Target, the bacterial ATP-dependent Clp protease adapter protein ClpS: MANDPREREDHEGDLATQKKRKVEKVRRYKVLLHNDNYTTMEFVVLVLVKFFHRTDTEATHIMLSVHHKGSGVAGVYTKDVAETKVTQVQSFARQHGMPLRLSAEPE

Starting nanobody, numbered sequentially along its chain: QLQLVESGGGLVQAGGSMRLSCAASGSIINSVMGWHRQAPGKQRELVAAIYGETTLYDDSVKGRFTISRDNTKNTVYLQMNSLKVEDTAVYYCARARTDTISRNFYWGQGTQVTVSS

The two are predicted to dock like this:
């Protein structure tokens, strides 16, 4: 009577489904910096070093992209991290009187 | 007022080389300088920029074009090697107007580069 309390049915199917979902789904988001007429180049370099852990050379390179192309990629993260970076950096910018705008967009 | 004068454009065969110059009427030390180009029917696009020792290149020219500056002559150069027909455009020298990330630039009048096959 208690011979079959744990069926060996399709647990392999469930594991394969979970494994497939895990493999398919960490969507990455670019954090973009956008140009404006008031944020200084020096402040953008500071932000990229402080919050995105760029070297001075990398940060200057990204800043030039913002300046000349209208935007630059600060980094690529999972969605939650990217959104946190956007909020954190925009708050820091406002504290320093800079209107710098960031966004998180799917890669 | 600030003037930017491009020179060195002209006709060149594909695979050839050409050097553009941009003479500024004032000091270019501590300025963001660059080259942009505009092909017929297209938007003006960045080719190369320089700030201090840091350079930025559009992917389409990386490895073929080199931006440089001579601060004593207030001149910026674009060395263009391995030219392709798609490099045909008017090339503009640019200088940032401010220390901000604005896209407000002083522009030269442009010099035509034509690459024939």
């Amino acid at each position: 009577m208690a011979n079959d309390p744990r069926e060996r049915e399709d647990h392999e199917g469930d594991l394969a489904t979970q494994k497939k979902r895990k493999v398919e789904k960490v969507r990455r988001y670019k954090v973009l910096l956008h140009n404006d007429n008031y944020t200084t180049m020096e402040f953008v370099v500071l932000v990229l070093v402080k919050f995105f852990h760029r070297t001075d050379t990398e940060a200057t390179h990204i800043m030039l992209s913002v300046h000349h192309k209208g935007s630059g990629v600060a980094g690529v993260y999972t969605k939650d991290v990217a959104e946190t970076k956007v909020t954190q950096v925009q708050s820091f910018a406002r504290q320093h009187g800079m209107p710098l705008r960031l966004s998180a967009e799917p890669e | 007022q600030l003037q930017l004068v491009e020179s060195g454009g002209g006709l060149v065969q594909a695979g050839g080389s050409m050097r553009l110059s941009c003479a500024a009427s004032g000091s270019i030390i501590n300025s963001v300088m660059g080259w942009h180009r505009q092909a017929p029917g297209k938007q003006r696009e960045l080719v190369a920029a320089i700030y201090g020792e840091t350079t930025l290149y559009d992917d389409s020219v990386k490895g073929r074009f080199t931006i440089s500056r001579d601060n004593t002559k207030n001149t910026v150069y674009l060395q263009m090697n391995s030219l392709k027909v798609e490099d045909t455009a008017v090339y503009y020298c640019a200088r940032a107007r401010t220390d901000t990330i604005s896209r407000n630039f002083y522009w030269g009048q442009g010099t035509q580069v034509t690459v024939s096959s």

All structures and binding effects here are computed, and would need experiments to confirm them.

## Variant 1

What's the binding verdict on T100V with R103T?

Result: Unfavorable, with much weaker predicted binding than the starting design, our first reference. In the binder's CDR3, Thr100 rests against target Asn37, Tyr38 and Thr39, while Arg103 hydrogen-bonds to the backbone of target His68. The variant cannot be placed reliably on ClpS, so its contacts are unknown, and neither change can be blamed alone.

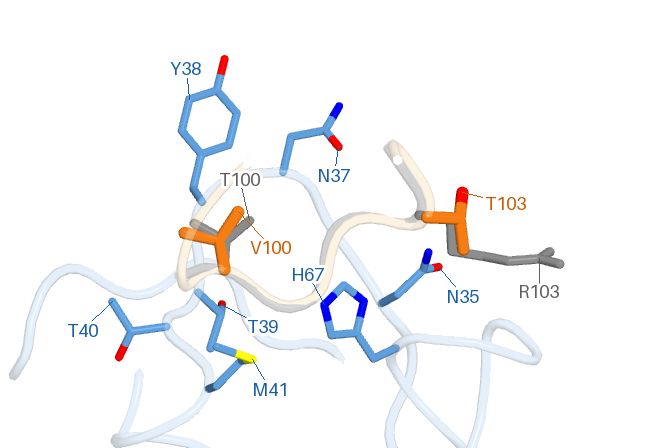
T100V and R103T, with old side chains gray, new ones orange, and target Asn35, Asn37 to Met41 and His67 blue. Only one of the repeated predictions is pictured each time, with dashes for its possible hydrogen bonds; the description keeps to bonds found in a majority of the models.

## Variant 2

Is S102R likely to gain or lose affinity?

Result: Likely to lose a great deal. Like serine, arginine at this CDR3 position makes backbone hydrogen bonds to target Asp36 and His67. However, binder Arg103 loses contact with target Asn35 and Lys69, suggesting that the long, charged newcomer disturbs its neighbor.

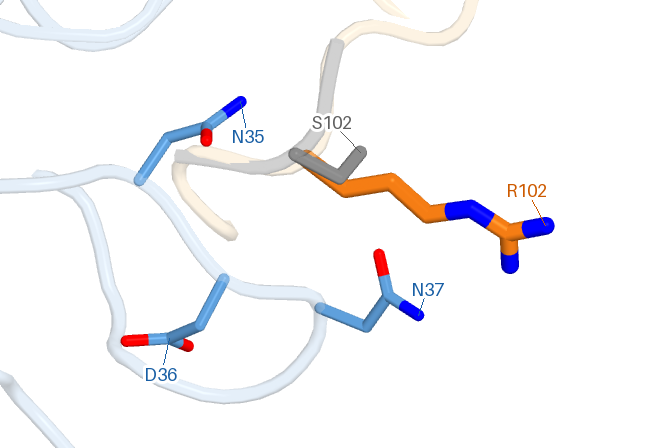
S102R beside target Asn35, Asp36 and Asn37.

## Variant 3

Up, down or flat: how does T98L affect binding?

Result: Sharply down, in the prediction. Both side chains only graze target Met41 from CDR3, and binder Thr100 even gains a hydrogen bond to the backbone of target Asn37. The contacts do not explain the drop.

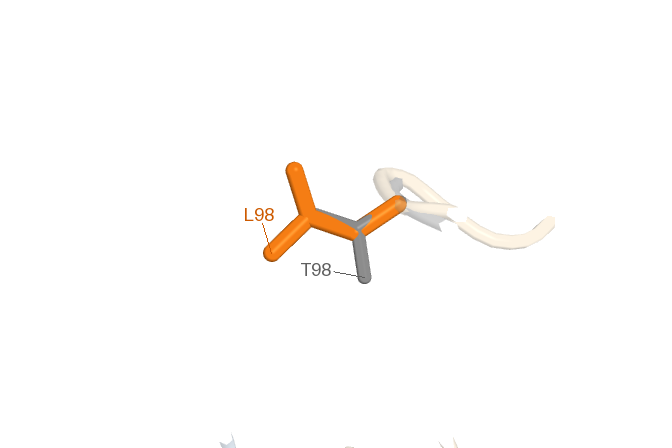
T98L, with no target residue close enough to draw.

## Variant 4

Does S102F affect how the nanobody binds?

Result: It seems to: predicted binding weakens. Phenylalanine keeps serine's backbone hydrogen bonds, but nearby contacts shift, with binder Ala96 leaving target His67 and binder Arg103 leaving target Asn35. As with arginine, the loop may accommodate the bulk poorly.

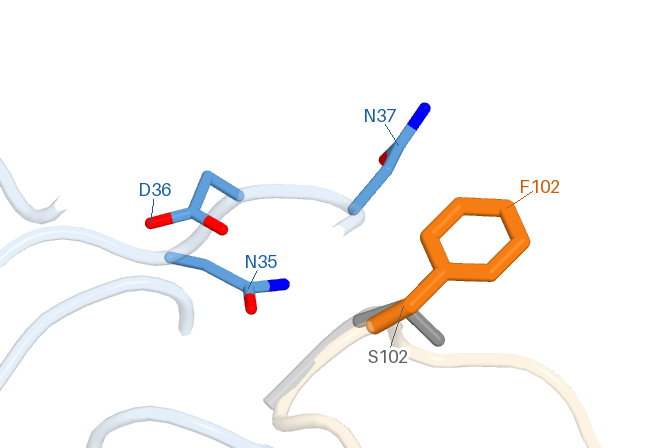
S102F beside target Asn35, Asp36 and Asn37.

## Variant 5

Would R103D be a gain or a loss for binding?

Result: A predicted loss. Binder Arg103 lies along target Asn35, Lys69 and Gly70 and bonds to the backbone of target His68. Aspartate merely brushes target Asn35 and His67, probably because it lacks both arginine's reach and its hydrogen-bond donors.

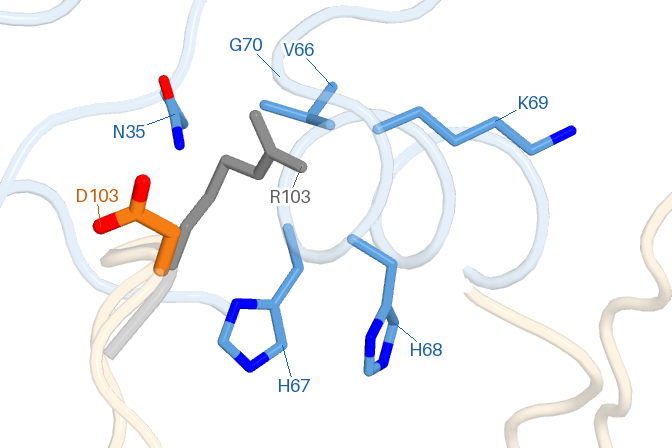
R103D near target Asn35 and Val66 to Gly70.

## Variant 6

Do I29S and T54H make a better or a worse binder?

Result: A better binder, as modelled, and the new reference. In CDR2, Thr54 touches target Thr60 and His61, whereas His54 lies against Thr57 and Thr60 on the same helix. Binder position 29 in CDR1 makes no lasting contact either way. The ring may fit the helix better, but the two changes are not tested separately.

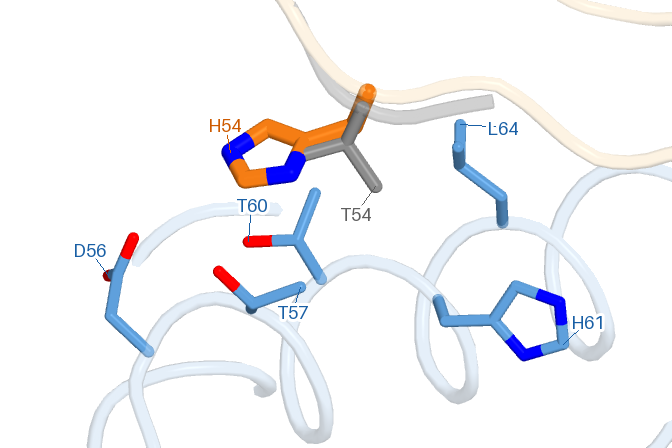
T54H near target Asp56, Thr57, Thr60, His61 and Leu64.

## Variant 7

What's the verdict on T98S?

Result: Favorable, with stronger predicted binding, so Ser98 joins the reference. It only grazes target Met41, as threonine does, so contacts offer no explanation. Taken with the leucine result, this suggests that the loop prefers a small side chain here.

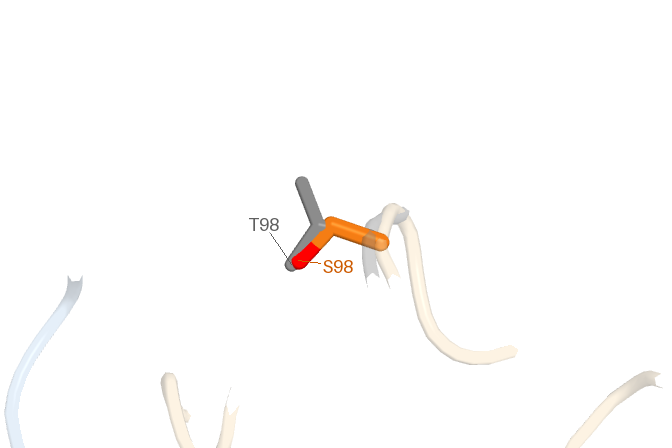
T98S, with no target residue near enough to show.

## Variant 8

Is V32S likely to gain or lose affinity?

Result: Likely to gain, and the change is carried forward. In CDR1, Val32 sits against target Met41, Leu64 and His67. Serine keeps the Met41 contact and hydrogen-bonds to target His67 and His68, while the binder's framework His36 also gains a bond to His68. A small hydroxyl group appears to suit these histidines better than a hydrocarbon does.

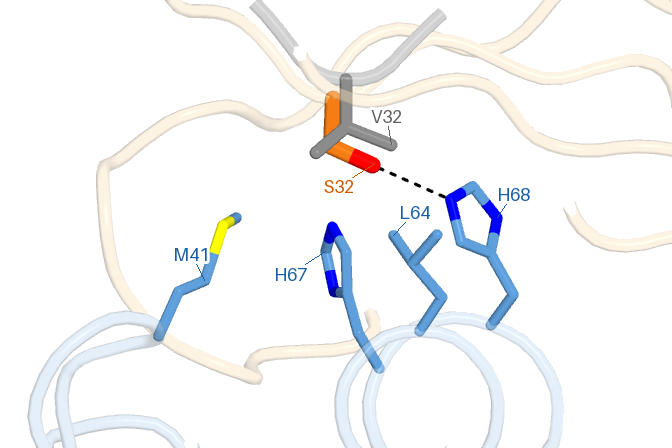
V32S among target Met41, Leu64, His67 and His68.

## Variant 9

Does binding go up, down or stay flat with L56Q and F105Y?

Result: Down, by prediction. Binder Leu56 in CDR2 covers target Leu64 and Ser65, and binder Phe105 in CDR3 covers target His67 and His68. Glutamine adds hydrogen bonds to target His61 and Ser65, and tyrosine to His67 and His68. Yet the bonds from binder His36 to target His68 and from binder Ser102 to target Asn37 disappear. New polar contacts may not repay such losses or the cost of shedding water.

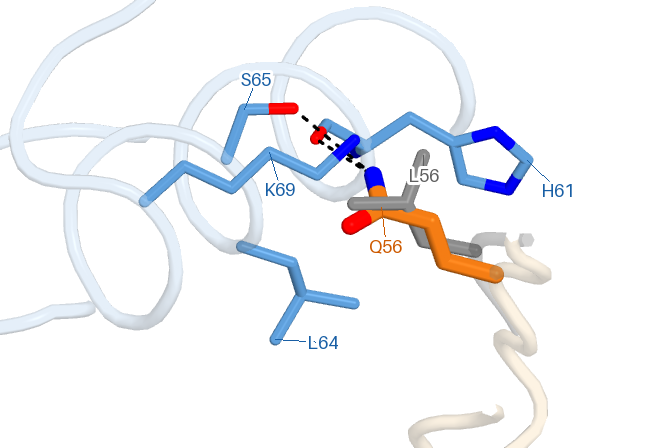
L56Q near target His61, Leu64, Ser65 and Lys69.

## Variant 10

Does M33I affect binding?

Result: It doesn't appear to in the prediction, and the reference stands. Either hydrophobic side chain at this CDR1 position only skims target His68.

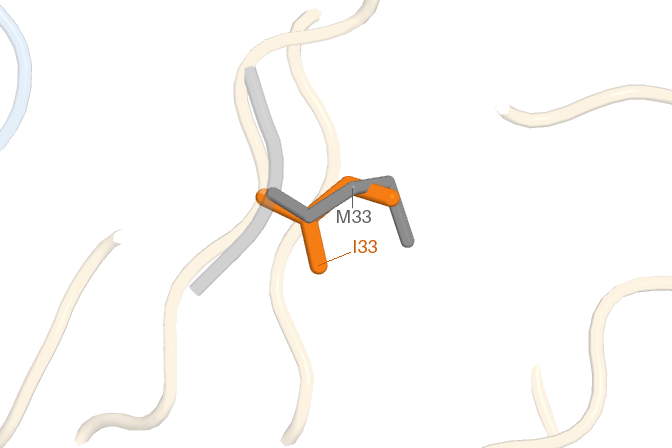
M33I, with no target residue close enough to draw.

## Variant 11

Would A49T with S102G be a gain or a loss?

Result: A large predicted loss. Glycine keeps the backbone bonds of binder Ser102 but gives up its packing and hydrogen bond with target Asn37, and may loosen the loop. In CDR2, Ala49 touches target His68; threonine bonds to it and also reaches target Leu64. Meanwhile, binder Ser32 loses its bond to target His67. Either change could contribute.

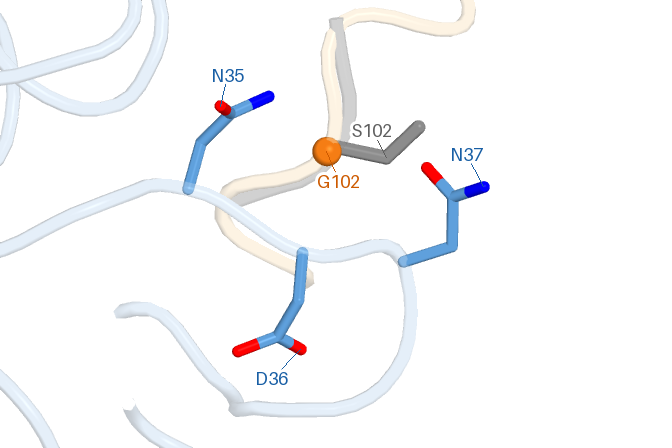
S102G beside target Asn35, Asp36 and Asn37.

## Variant 12

Could you judge whether S32E with S102Y makes a better or a worse binder?

Result: A far worse binder, as computed. Binder Glu32 still bonds to target His67 and His68 but leaves Met41, and binder Tyr102 lacks serine's bond to target Asn37. Binder Ile101 also loses contact with target Met63 and His67. Crowding by the larger side chains is plausible, though their effects cannot be separated.

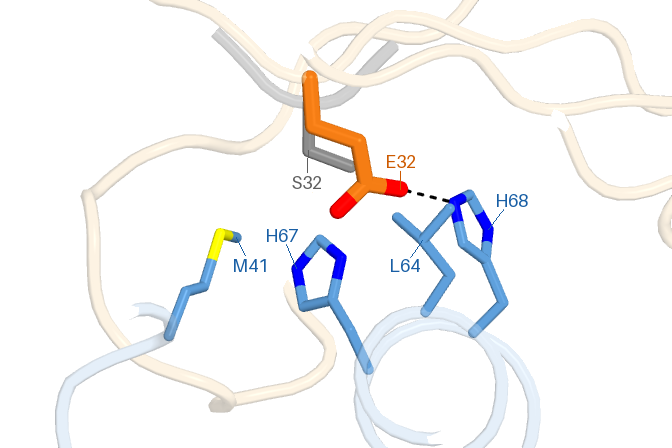
S32E among target Met41, Leu64, His67 and His68.

## Variant 13

What's the binding verdict on T55S?

Result: Indifferent, with no real change predicted, so the reference keeps Thr55. This CDR2 residue bonds to target His61 through its backbone, which serine also does.

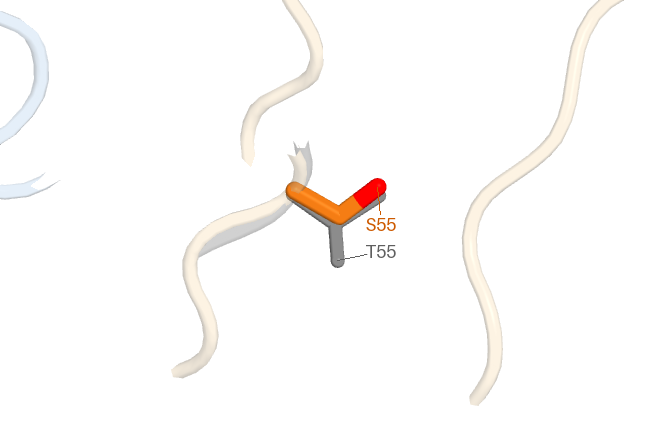
T55S, with no target residue near enough to show.

## Variant 14

Is D99S with R103K likely to gain or lose affinity?

Result: Likely neither; affinity is expected to hold, and the reference stays. Binder position 99 in CDR3 retains its backbone bond to target Met41. Lysine loses arginine's bond to target His68 but still lies along Asn35 and Lys69. Compared with aspartate, this suggests that length or positive charge matters more than that bond.

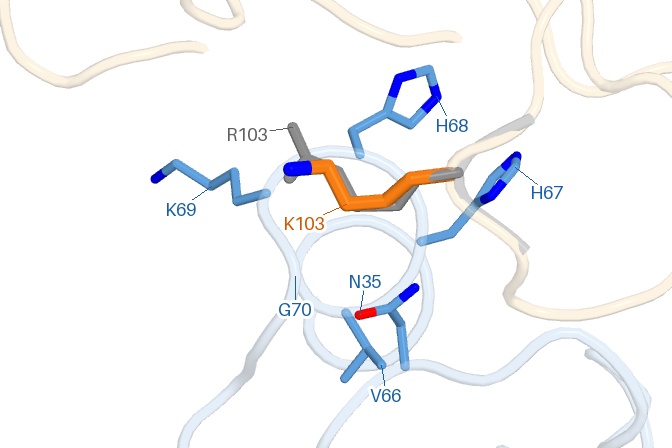
R103K near target Asn35 and Val66 to Gly70.

## Variant 15

Up, down or flat: what do T55S and T100I do together?

Result: Far down, as modelled. Binder Ser55 now only brushes target His61. Binder Ile100 keeps threonine's contacts and adds target Thr40, but binder Ser32 and Tyr51 lose their bonds to target His67 and Glu42, respectively. Since T55S alone is neutral, isoleucine is the likelier cause, perhaps fitting this polar target loop poorly.

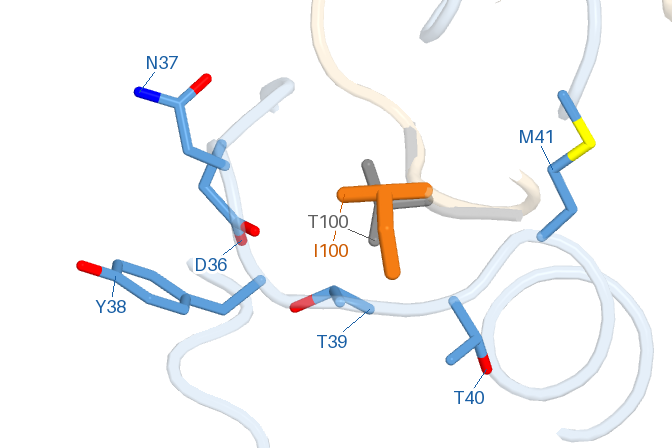
T100I beside target Asp36 to Met41.

## Variant 16

Does D99N alter binding?

Result: Apparently not; predicted binding is similar, and the change is not kept. Asparagine preserves the backbone-to-backbone bond with target Met41, so the negative charge seems dispensable.

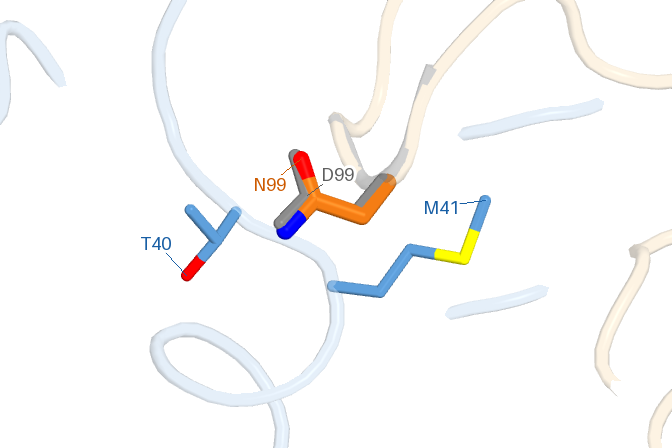
D99N beside target Thr40 and Met41.

## Variant 17

Would A49T alone be a gain or a loss?

Result: A predicted loss. Threonine again adds a bond to target His68 and contact with Leu64. However, binder Ser32 loses its contact with target Met41 and its bond to His67, and binder Tyr51 its bond to target Glu42. The extra bulk may displace these neighbors. The steeper fall in variant 11 suggests that S102G carries its own cost.

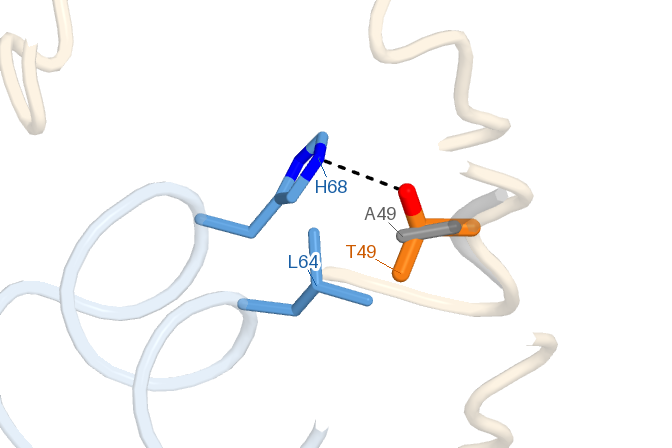
A49T beside target Leu64 and His68.

## What ClpS wants from a binder

The best design overall is variant 8, which carries I29S, V32S, T54H and T98S and is predicted to bind far better than the start.

Final sequence: QLQLVESGGGLVQAGGSMRLSCAASGSISNSSMGWHRQAPGKQRELVAAIYGEHTLYDDSVKGRFTISRDNTKNTVYLQMNSLKVEDTAVYYCARARSDTISRNFYWGQGTQVTVSS

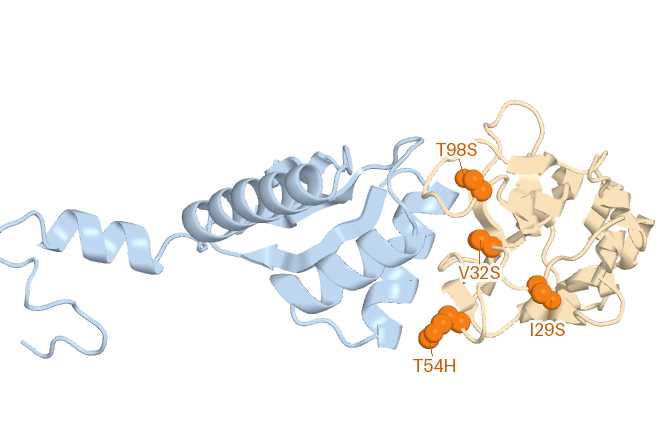
The final complex, with the target pale blue, the binder pale orange and side chains that differ from the start as orange spheres.

The predictions favor a CDR3 whose backbone at positions 99, 101 and 102 pairs with target Met41, Thr39 and Asp36. Binder Ile101, never varied here, nestles among target Met41, Val44, Met63 and Val66. Around it, the binder does best with small, polar Ser98, Thr100 and Ser102 and a long, positive side chain at 103, while position 99 is more tolerant.

Facing target His67 and His68, the predictions favor a small hydrogen-bonding residue at binder position 32 and compact Ala49, supported by His36, Leu46 and Phe105. Binder Tyr51, His54 and Leu56 cover the target helix from Thr57 to Ser65 with rings and hydrophobic surface.

They disfavor added bulk at binder positions 49, 98 and 102, aspartate at 103, the L56Q and F105Y pair, and probably glycine at 102 or hydrophobic replacements at 100. A new hydrogen bond is best weighed against the contacts lost around it.